Interviewer: The target is a DUF4240 domain-containing protein from Hymenobacter, possibly a single domain of it.

Its sequence: MEKEWKMDKQYWRSMWLSSIAELTNLDLQIEKWLDASNANPHWGYVEFMCCYFDDVFQGRKYEDFLSDGWISEAEYDCVKDWHELLDAHKAPNNENYNDLAIVNDLEWRRIVAIGVIAKEQLIKLLPSDEASQLRS

The starting minibinder: ETRREEHARILTQIFNVLWYKTRDPDRPLTLADVEFLADGIEEEVEGEDDEDGRFFRAVADEFLAELRELAAAGSTMGEARRAMREKVEELKR

In silico complex, binder last:
């Protein structure tokens, strides 16, 4: 019997696309990261980055998911450069919980803008249900 | 990948089934949620009688005990997620 909790391709892609949508939506980040009532845990930079790097990748790399057939080379090419910028990003003064400083940081805003371009390219490749997940 | 890294990934996968249903950190943690996690963990440790399996089981028991306390206190999935991440780091040590 297939285990209920077992990760499959479609579930993984849903998490992957959800985290891309969040990390490319500066308005959402400003709304959620700067909302002090959002405290259990705070939906800030750290939480968004953990959803992408820890939950989606779980210590693996895009190359592993390519090898498994869970993403295509074309899809990876859309996000590859953005992913590298995201992975290398350092919050201002290494203050990962200073969400106000991060949303106002020019380097972060640039990374988000690059992500929007990557998202728009990715949408063109996706099946219609997955493309709809990214459109808003 | 070490066996402990694999156990950390397994714990994350089991927890994330619950987390990604609503993606709402303020959603109440329930005892039914904890039972779902306990069942998934028990399935994964079945037959693992070596030192790494015993260690995973010990860490998982601490995690489930903490989650039962959080659920009884009316706490949230967000706090459960924090607890999960602490145990994931403990497994990797």
């Amino acid at each position: 019997m297939e285990k209920e909790w077992k990760m499959d391709k479609q579930y993984w892609r849903s998490m992957w696309l959800s985290s891309i949508a969040e990390l490319t939506n500066l308005d959402l980040q400003i709304e959620k990261w700067l909302d002090a009532s959002n405290a259990n845990p705070h939906w800030g930079y750290v939480e968004f980055m953990c959803c992408y790097f820890d939950d989606v990748f779980q210590g693996r790399k895009y190359e592993d998911f390519l090898s498994d057939g869970w993403i295509s080379e074309a899809e990876y090419d859309c996000v590859k450069d953005w992913h590298e910028l995201l992975d290398a990003h350092k919050a201002p003064n290494n203050e990962n919980y200073n969400d106000l400083a991060i949303v106002n940081d020019l380097e972060w805003r640039r990374i988000v803008a690059i992500g929007v371009i990557a998202k728009e390219q990715l949408i063109k490749l996706l099946p219609s249900d997955e493309a709809s997940q990214l459109r808003s | 990948e070490t066996r402990r890294e694999e156990h950390a990934r397994i714990l994350t996968q089991i927890f994330n089934v619950l987390w990604y249903k609503t993606r709402d950190p303020d959603r109440p943690l329930t005892l039914a949620d904890v039972e779902f996690l306990a069942d998934g963990i028990e399935e994964e440790v079945e037959g693992e009688d070596d030192e790494d399996g015993r260690f995973f089981r010990a860490v998982a028991d601490e995690f489930l005990a903490e989650l039962r306390e959080l659920a009884a206190a009316g706490s949230t999935m967000g706090e459960a997620r924090r607890a999960m991440r602490e145990k994931v780091e403990e497994l990797k040590r």

Designer: Every structure and binding change here is computed, not measured.

Interviewer: The binder's Met84, in helix 4, has no steady contact with the target. Does Met84Lys help, hurt or do neither?

Designer: It is predicted to help, and the change enters the reference, the best design so far. Lys84 forms a salt bridge with the target's Asp55. That may contribute, though the binder's Asn16 and Tyr20 also rearrange their contacts there.

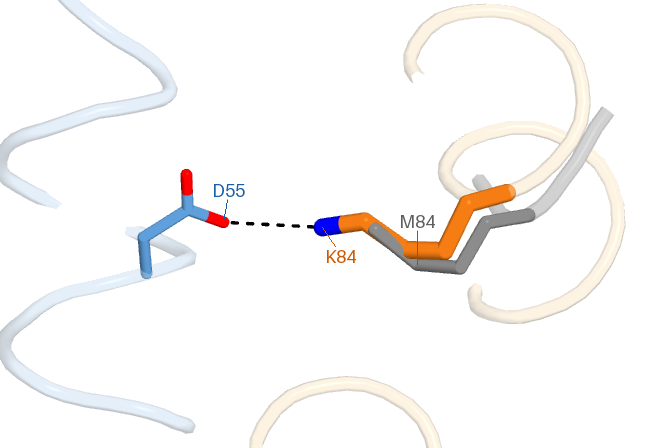
Met84Lys beside the target's Asp55, with the old side chain gray, the new one orange and target residues blue. The close-ups each come from a single predicted structure, whose polar contacts are dashed; the description keeps to bonds found in a majority of the models.

Interviewer: Arg9 in helix 1 rests against the target's Gln58, while loop residue Ser75 grazes its Asn40. How do Arg9Gln and Ser75Ile look together?

Designer: Poor; modelled binding deteriorates, so neither is kept. Gln9 hardly reaches Gln58, Ile75 finds no partner, and the binder's Gln13 loses its hydrogen bond to Gln58. Either change could be responsible.

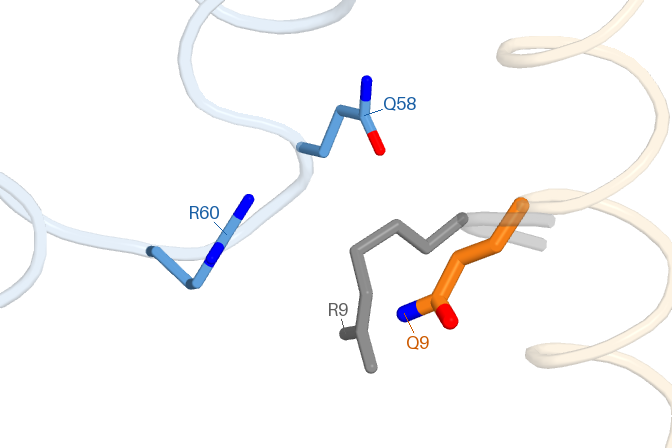
Arg9Gln with the target's Gln58 and Arg60.

Interviewer: Arg81 in helix 4 lies against the target's Trp43 and forms salt bridges with its Glu47 and Asp55. Is binding tighter, looser or the same with Arg81His?

Designer: Much tighter, in the prediction, and this becomes the reference. His81 stays against Trp43 and hydrogen-bonds to Asp55. Since the salt bridges go, a compact polar ring may simply fit here better than a long charged chain.

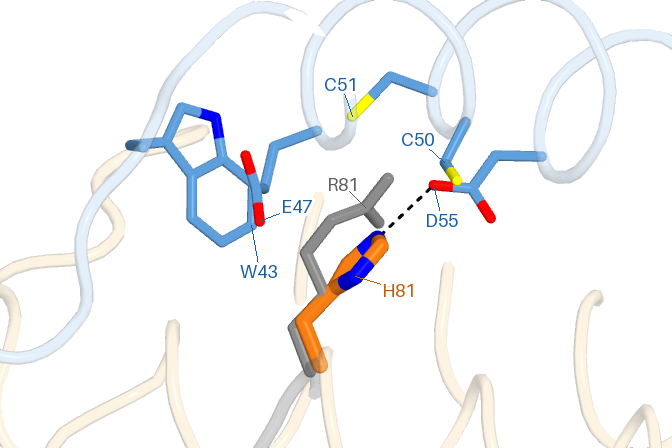
Arg81His with the target's Trp43, Glu47 and Asp55.

Interviewer: Nearby, the binder's Glu79 touches the target's Pro41. Does Glu79His gain affinity?

Designer: No, computed affinity is about unchanged, so Glu79 stays. His79 keeps Pro41 and hydrogen-bonds to the target's Asn40, but the binder's Thr76 loses its bond to that residue's backbone. The two probably cancel.

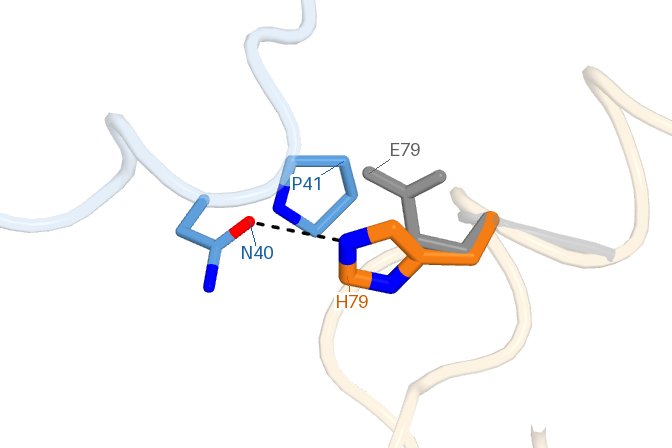
Glu79His with the target's Asn40 and Pro41.

Interviewer: Pro25, in a binder loop, sits against the target's Trp43. Is binding lower or higher after Pro25Gly?

Designer: Predicted binding is far lower, and Pro25 stays. Glycine has no steady contact. Proline likely supplies both a nonpolar surface for the tryptophan and stiffness for the loop.

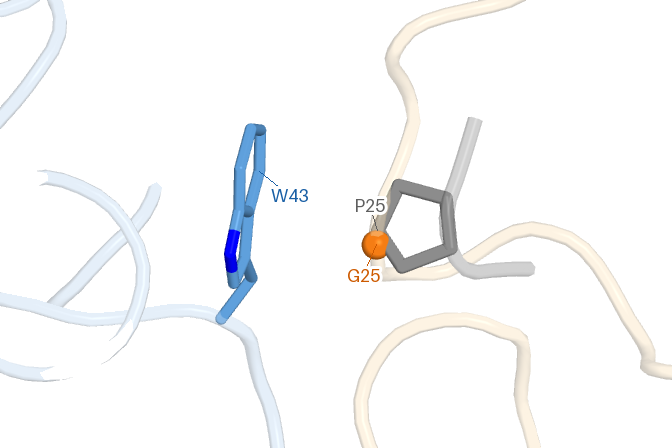
Pro25Gly with the target's Trp43.

Interviewer: The binder's Val17 touches the target's Trp5 and makes a backbone hydrogen bond with its Tyr11. Loop residue Arg23 lies along the target's Ser18 and pairs with its Glu22. Any penalty from Val17Ile with Arg23Lys?

Designer: Yes, a predicted penalty, so both are dropped. Ile17 keeps Trp5 but loses the Tyr11 bond, Lys23 keeps Glu22 but loses Ser18, and the binder shifts position. Even these conservative swaps seem to disturb the fit, though their effects can't be separated.

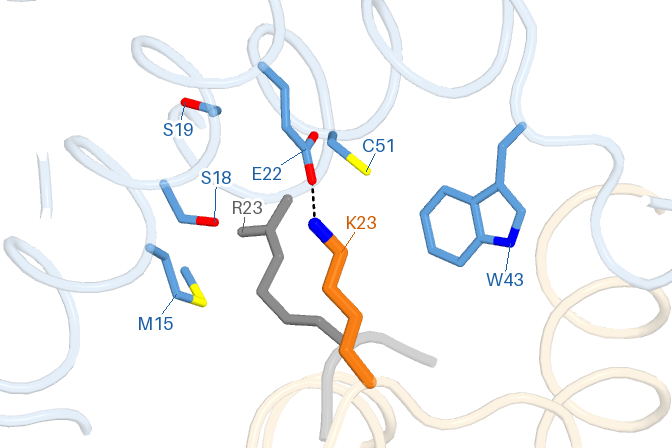
Arg23Lys with the target's Ser18, Glu22 and their neighbours.

Interviewer: Lys84 in the reference pairs with the target's Asp55. How do you rate Lys84Asp?

Designer: Neutral, by the prediction, and Lys84 stays. Asp84 makes no steady contact, but the binder's Arg85 switches from the target's Glu47 to Asp55. That may compensate, which suggests the lysine's salt bridge is replaceable.

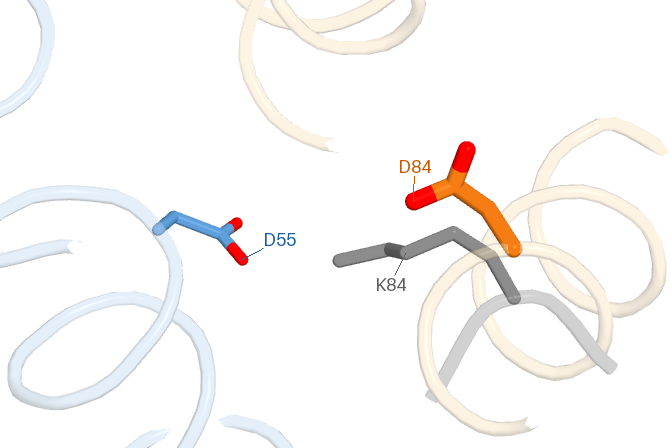
Lys84Asp with the target's Asp55.

Interviewer: Gly78 in helix 4 only brushes the target's Pro41 and Trp43. How does Gly78Asp look?

Designer: Very poor; modelled binding falls sharply, so glycine stays. Asp78 touches both and even hydrogen-bonds to Trp43, yet helix 1 loses a contact with the target's Trp5. I infer that a charged side chain crowds this largely nonpolar spot.

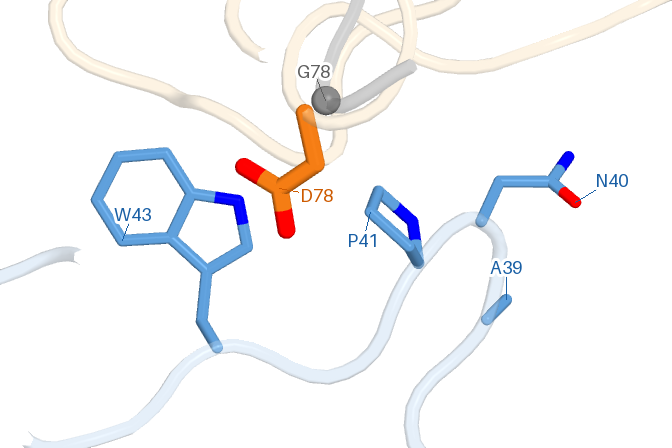
Gly78Asp with the target's Pro41, Trp43 and their neighbours.

Interviewer: Glu43 in the binder's helix 2 skims the target's Lys3 and Trp5, and Lys84 pairs with its Asp55. What is the verdict on Glu43Trp with Lys84Tyr?

Designer: Looser, as computed, and neither is kept. The binder's new Trp43 settles against Lys3 and Trp5, and Tyr84 hydrogen-bonds to Asp55. But the binder's Asn16 loses hydrogen bonds to the target's Tyr11 and Asp55, so the added bulk may unseat helix 1.

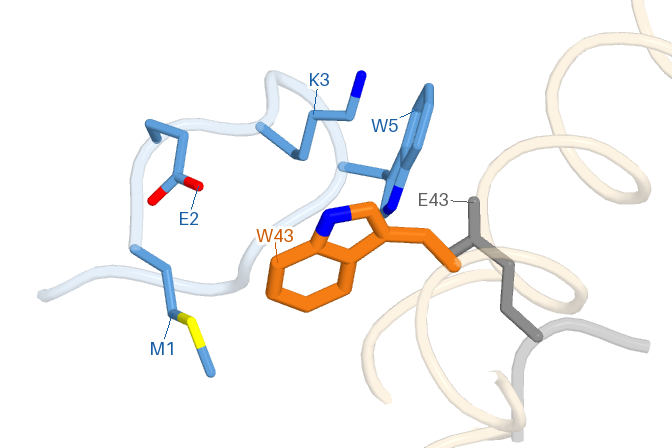
The binder's Glu43Trp with the target's Lys3, Trp5 and their neighbours.

Interviewer: Again starting from Lys84 and its salt bridge to the target's Asp55, does Lys84Asn improve affinity?

Designer: No, it greatly reduces predicted affinity and is discarded. Asn84 has no steady contact, and the binder shifts. Aspartate also gave up the salt bridge, at no apparent cost, so that loss alone doesn't explain this. The shift may matter more.

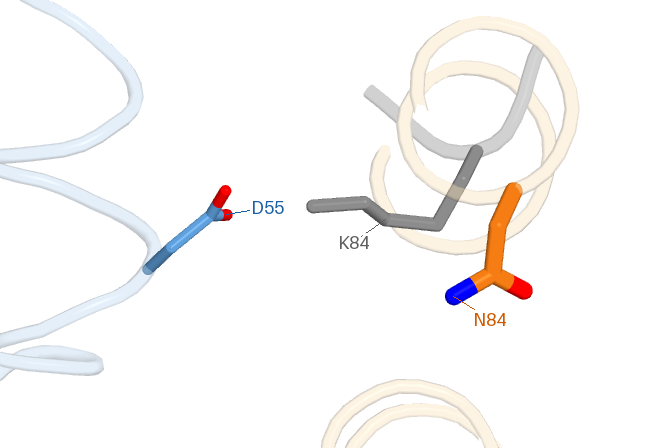
Lys84Asn with the target's Asp55.

Interviewer: Asn16 in helix 1 touches the target's Met15 and makes hydrogen bonds involving the backbone at its Tyr11 and Asp55. Lower or higher binding with Asn16Phe?

Designer: Lower, in the model, so Asn16 stays. The ring lies against the target's Met7, Tyr11 and Met15, but those hydrogen bonds vanish and helix 1 loses contacts with the target's Gln58. Extra nonpolar contact apparently can't replace a small polar anchor.

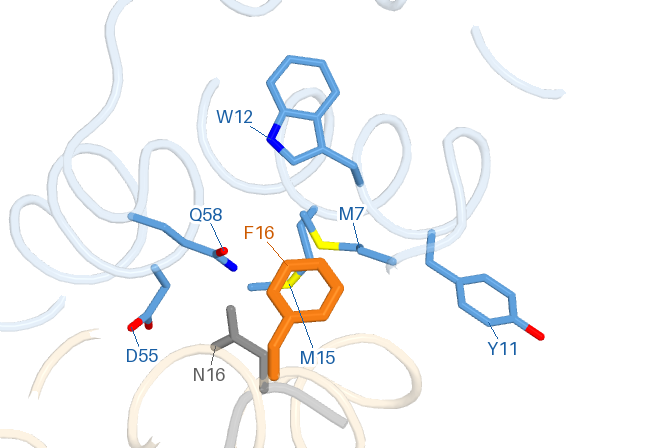
Asn16Phe with the target's Met7, Tyr11, Met15 and Asp55.

Interviewer: The binder's Arg23 still meets the target's Ser18 and Glu22. Is there a cost to Arg23Leu?

Designer: Yes, a computed cost, and Arg23 stays. Leucine scarcely reaches Ser18 and cannot pair with Glu22. The site probably wants arginine's reach as well as its charge.

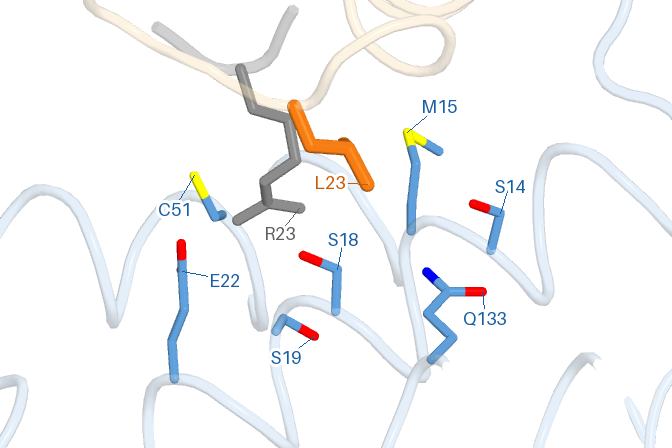
Arg23Leu with the target's Ser18, Glu22 and their neighbours.

Interviewer: Tyr20 in helix 1 rests on the target's Tyr11 and Met15, and Pro25 on its Trp43. Do Tyr20Phe and Pro25Ile help or hurt?

Designer: Together they are predicted to hurt, so both go. Phe20 keeps Met15 but trades Tyr11 for the target's Asp55, while Ile25 still touches Trp43. Losing the hydroxyl or the loop's stiffness could each account for it.

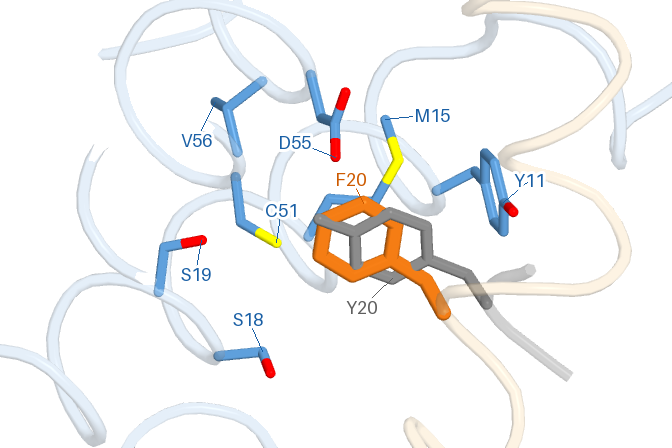
Tyr20Phe with the target's Tyr11, Met15 and Asp55.

Interviewer: Tyr20 is back on the target's Tyr11 and Met15, and Phe36 in helix 2 just grazes its Glu4. How does Tyr20His with Phe36Trp look?

Designer: Promising: modelled binding improves, and both join the reference. His20 keeps those neighbours and adds a hydrogen bond to the target's Ser14, while Trp36 has no steady contact. That points toward the smaller polar ring, but neither change appears alone.

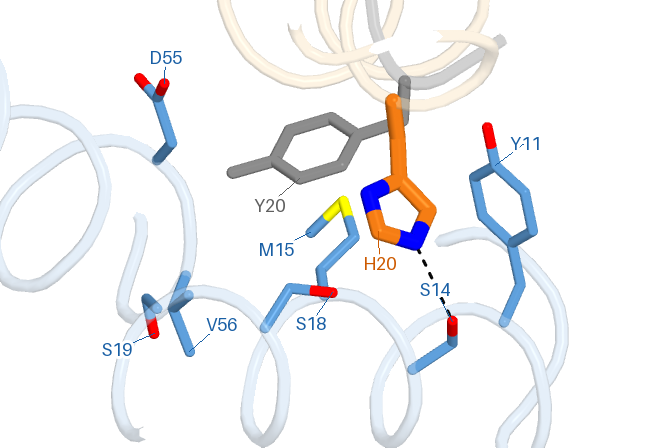
Tyr20His with the target's Tyr11, Ser14 and Met15.

Interviewer: Asn16 now touches the target's Met7 and Met15 and bonds to its Asp55 backbone, and His20 holds its Tyr11, Ser14 and Met15. Tighter, looser or the same with Asn16Val and His20Tyr?

Designer: Far looser, as predicted, so the reference stands. Val16 touches Met15 and Asp55 without the hydrogen bond, and Tyr20 bonds to Asp55 instead of Ser14. Both polar anchors change at once, so neither can take all the blame.

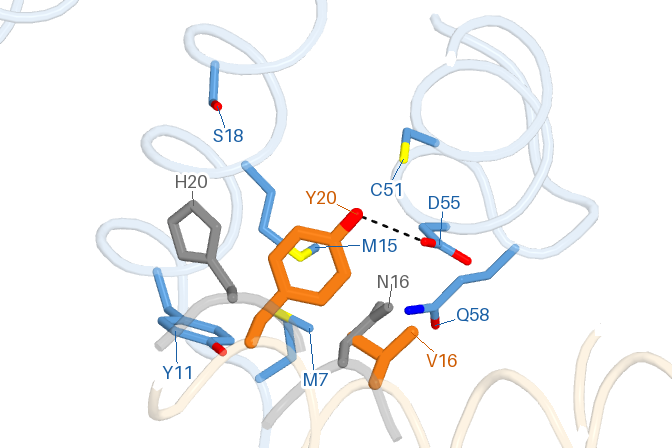
Asn16Val and His20Tyr with the target's Tyr11, Met15, Asp55 and their neighbours.

Interviewer: Phe56 in helix 3 lightly touches the target's Trp5. Arg82 in helix 4 lies on its Pro41 and pairs with its Glu47. Is Phe56Val with Arg82Thr a gain in affinity?

Designer: No, computed affinity drops steeply, and neither is kept. Val56 loses the target, and Thr82 only skims Pro41, with no salt bridge. That lost pairing is a plausible cause, though shrinking Phe56 could also loosen the binder's own fold.

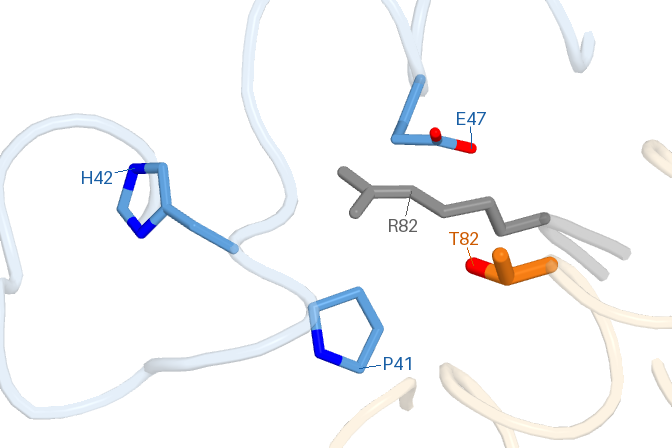
Arg82Thr with the target's Pro41, His42 and Glu47.

Interviewer: With Asn16 against the target's Met7 and Met15 and bonded to its Asp55 backbone, is binding lower or higher after Asn16Tyr?

Designer: Much lower, in the prediction, so Asn16 stays. Tyr16 touches the target's Tyr11 and Met15 and bonds to the Tyr11 backbone. Like phenylalanine and valine, it gives up the Asp55 backbone bond, which suggests that bond matters.

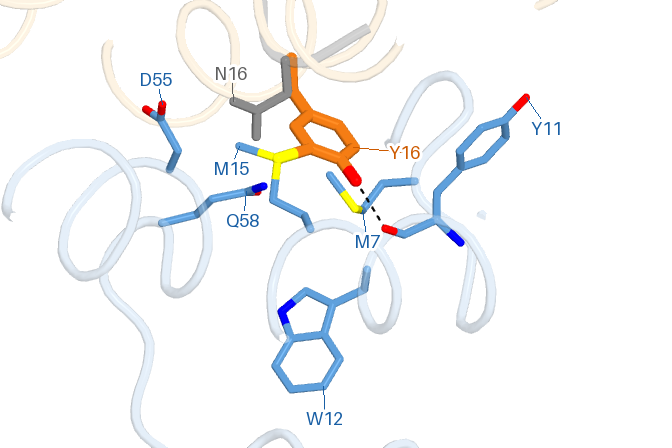
Asn16Tyr with the target's Tyr11, Met15 and Asp55.

Interviewer: Which design comes out best overall?

Designer: The one carrying Tyr20His, Phe36Trp, Arg81His and Met84Lys, predicted to bind far better than the start.

Its sequence: ETRREEHARILTQIFNVLWHKTRDPDRPLTLADVEWLADGIEEEVEGEDDEDGRFFRAVADEFLAELRELAAAGSTMGEAHRAKREKVEELKR

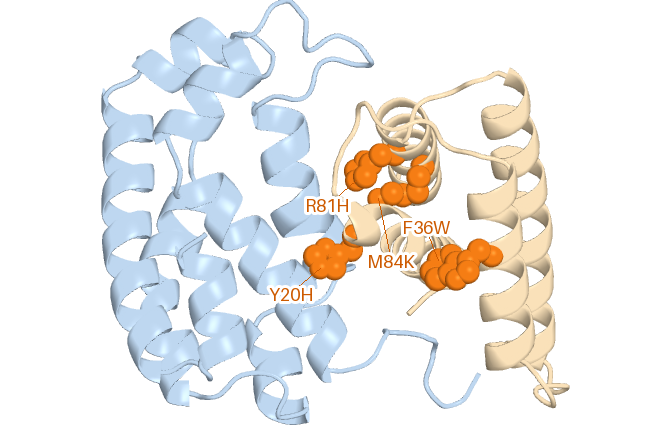
The final complex, with the target pale blue, the binder pale orange and side chains that differ from the start as orange spheres.

Interviewer: What does this target want from a binder?

Designer: The predictions favor an interface carried by helix 1, the loop after it and helix 4. On helix 1 they prefer compact polar residues: Asn16 bonding to the target's Asp55 backbone and, less certainly, His20 bonding to its Ser14. In the loop, they favor Arg23 reaching the target's Glu22 and Pro25 against its Trp43.

On helix 4, the clearest predicted gain is His81, between the target's Trp43 and Asp55. The binder's Arg82 and Arg85 pair with the target's Glu47, and Lys84 with its Asp55, although position 84 doesn't follow a simple charge rule.

The predictions argue against aromatic rings at binder position 16, leucine at 23, glycine at 25, aspartate in place of Gly78 and asparagine at 84. A side chain that adds contacts often fares worse when established ones disappear.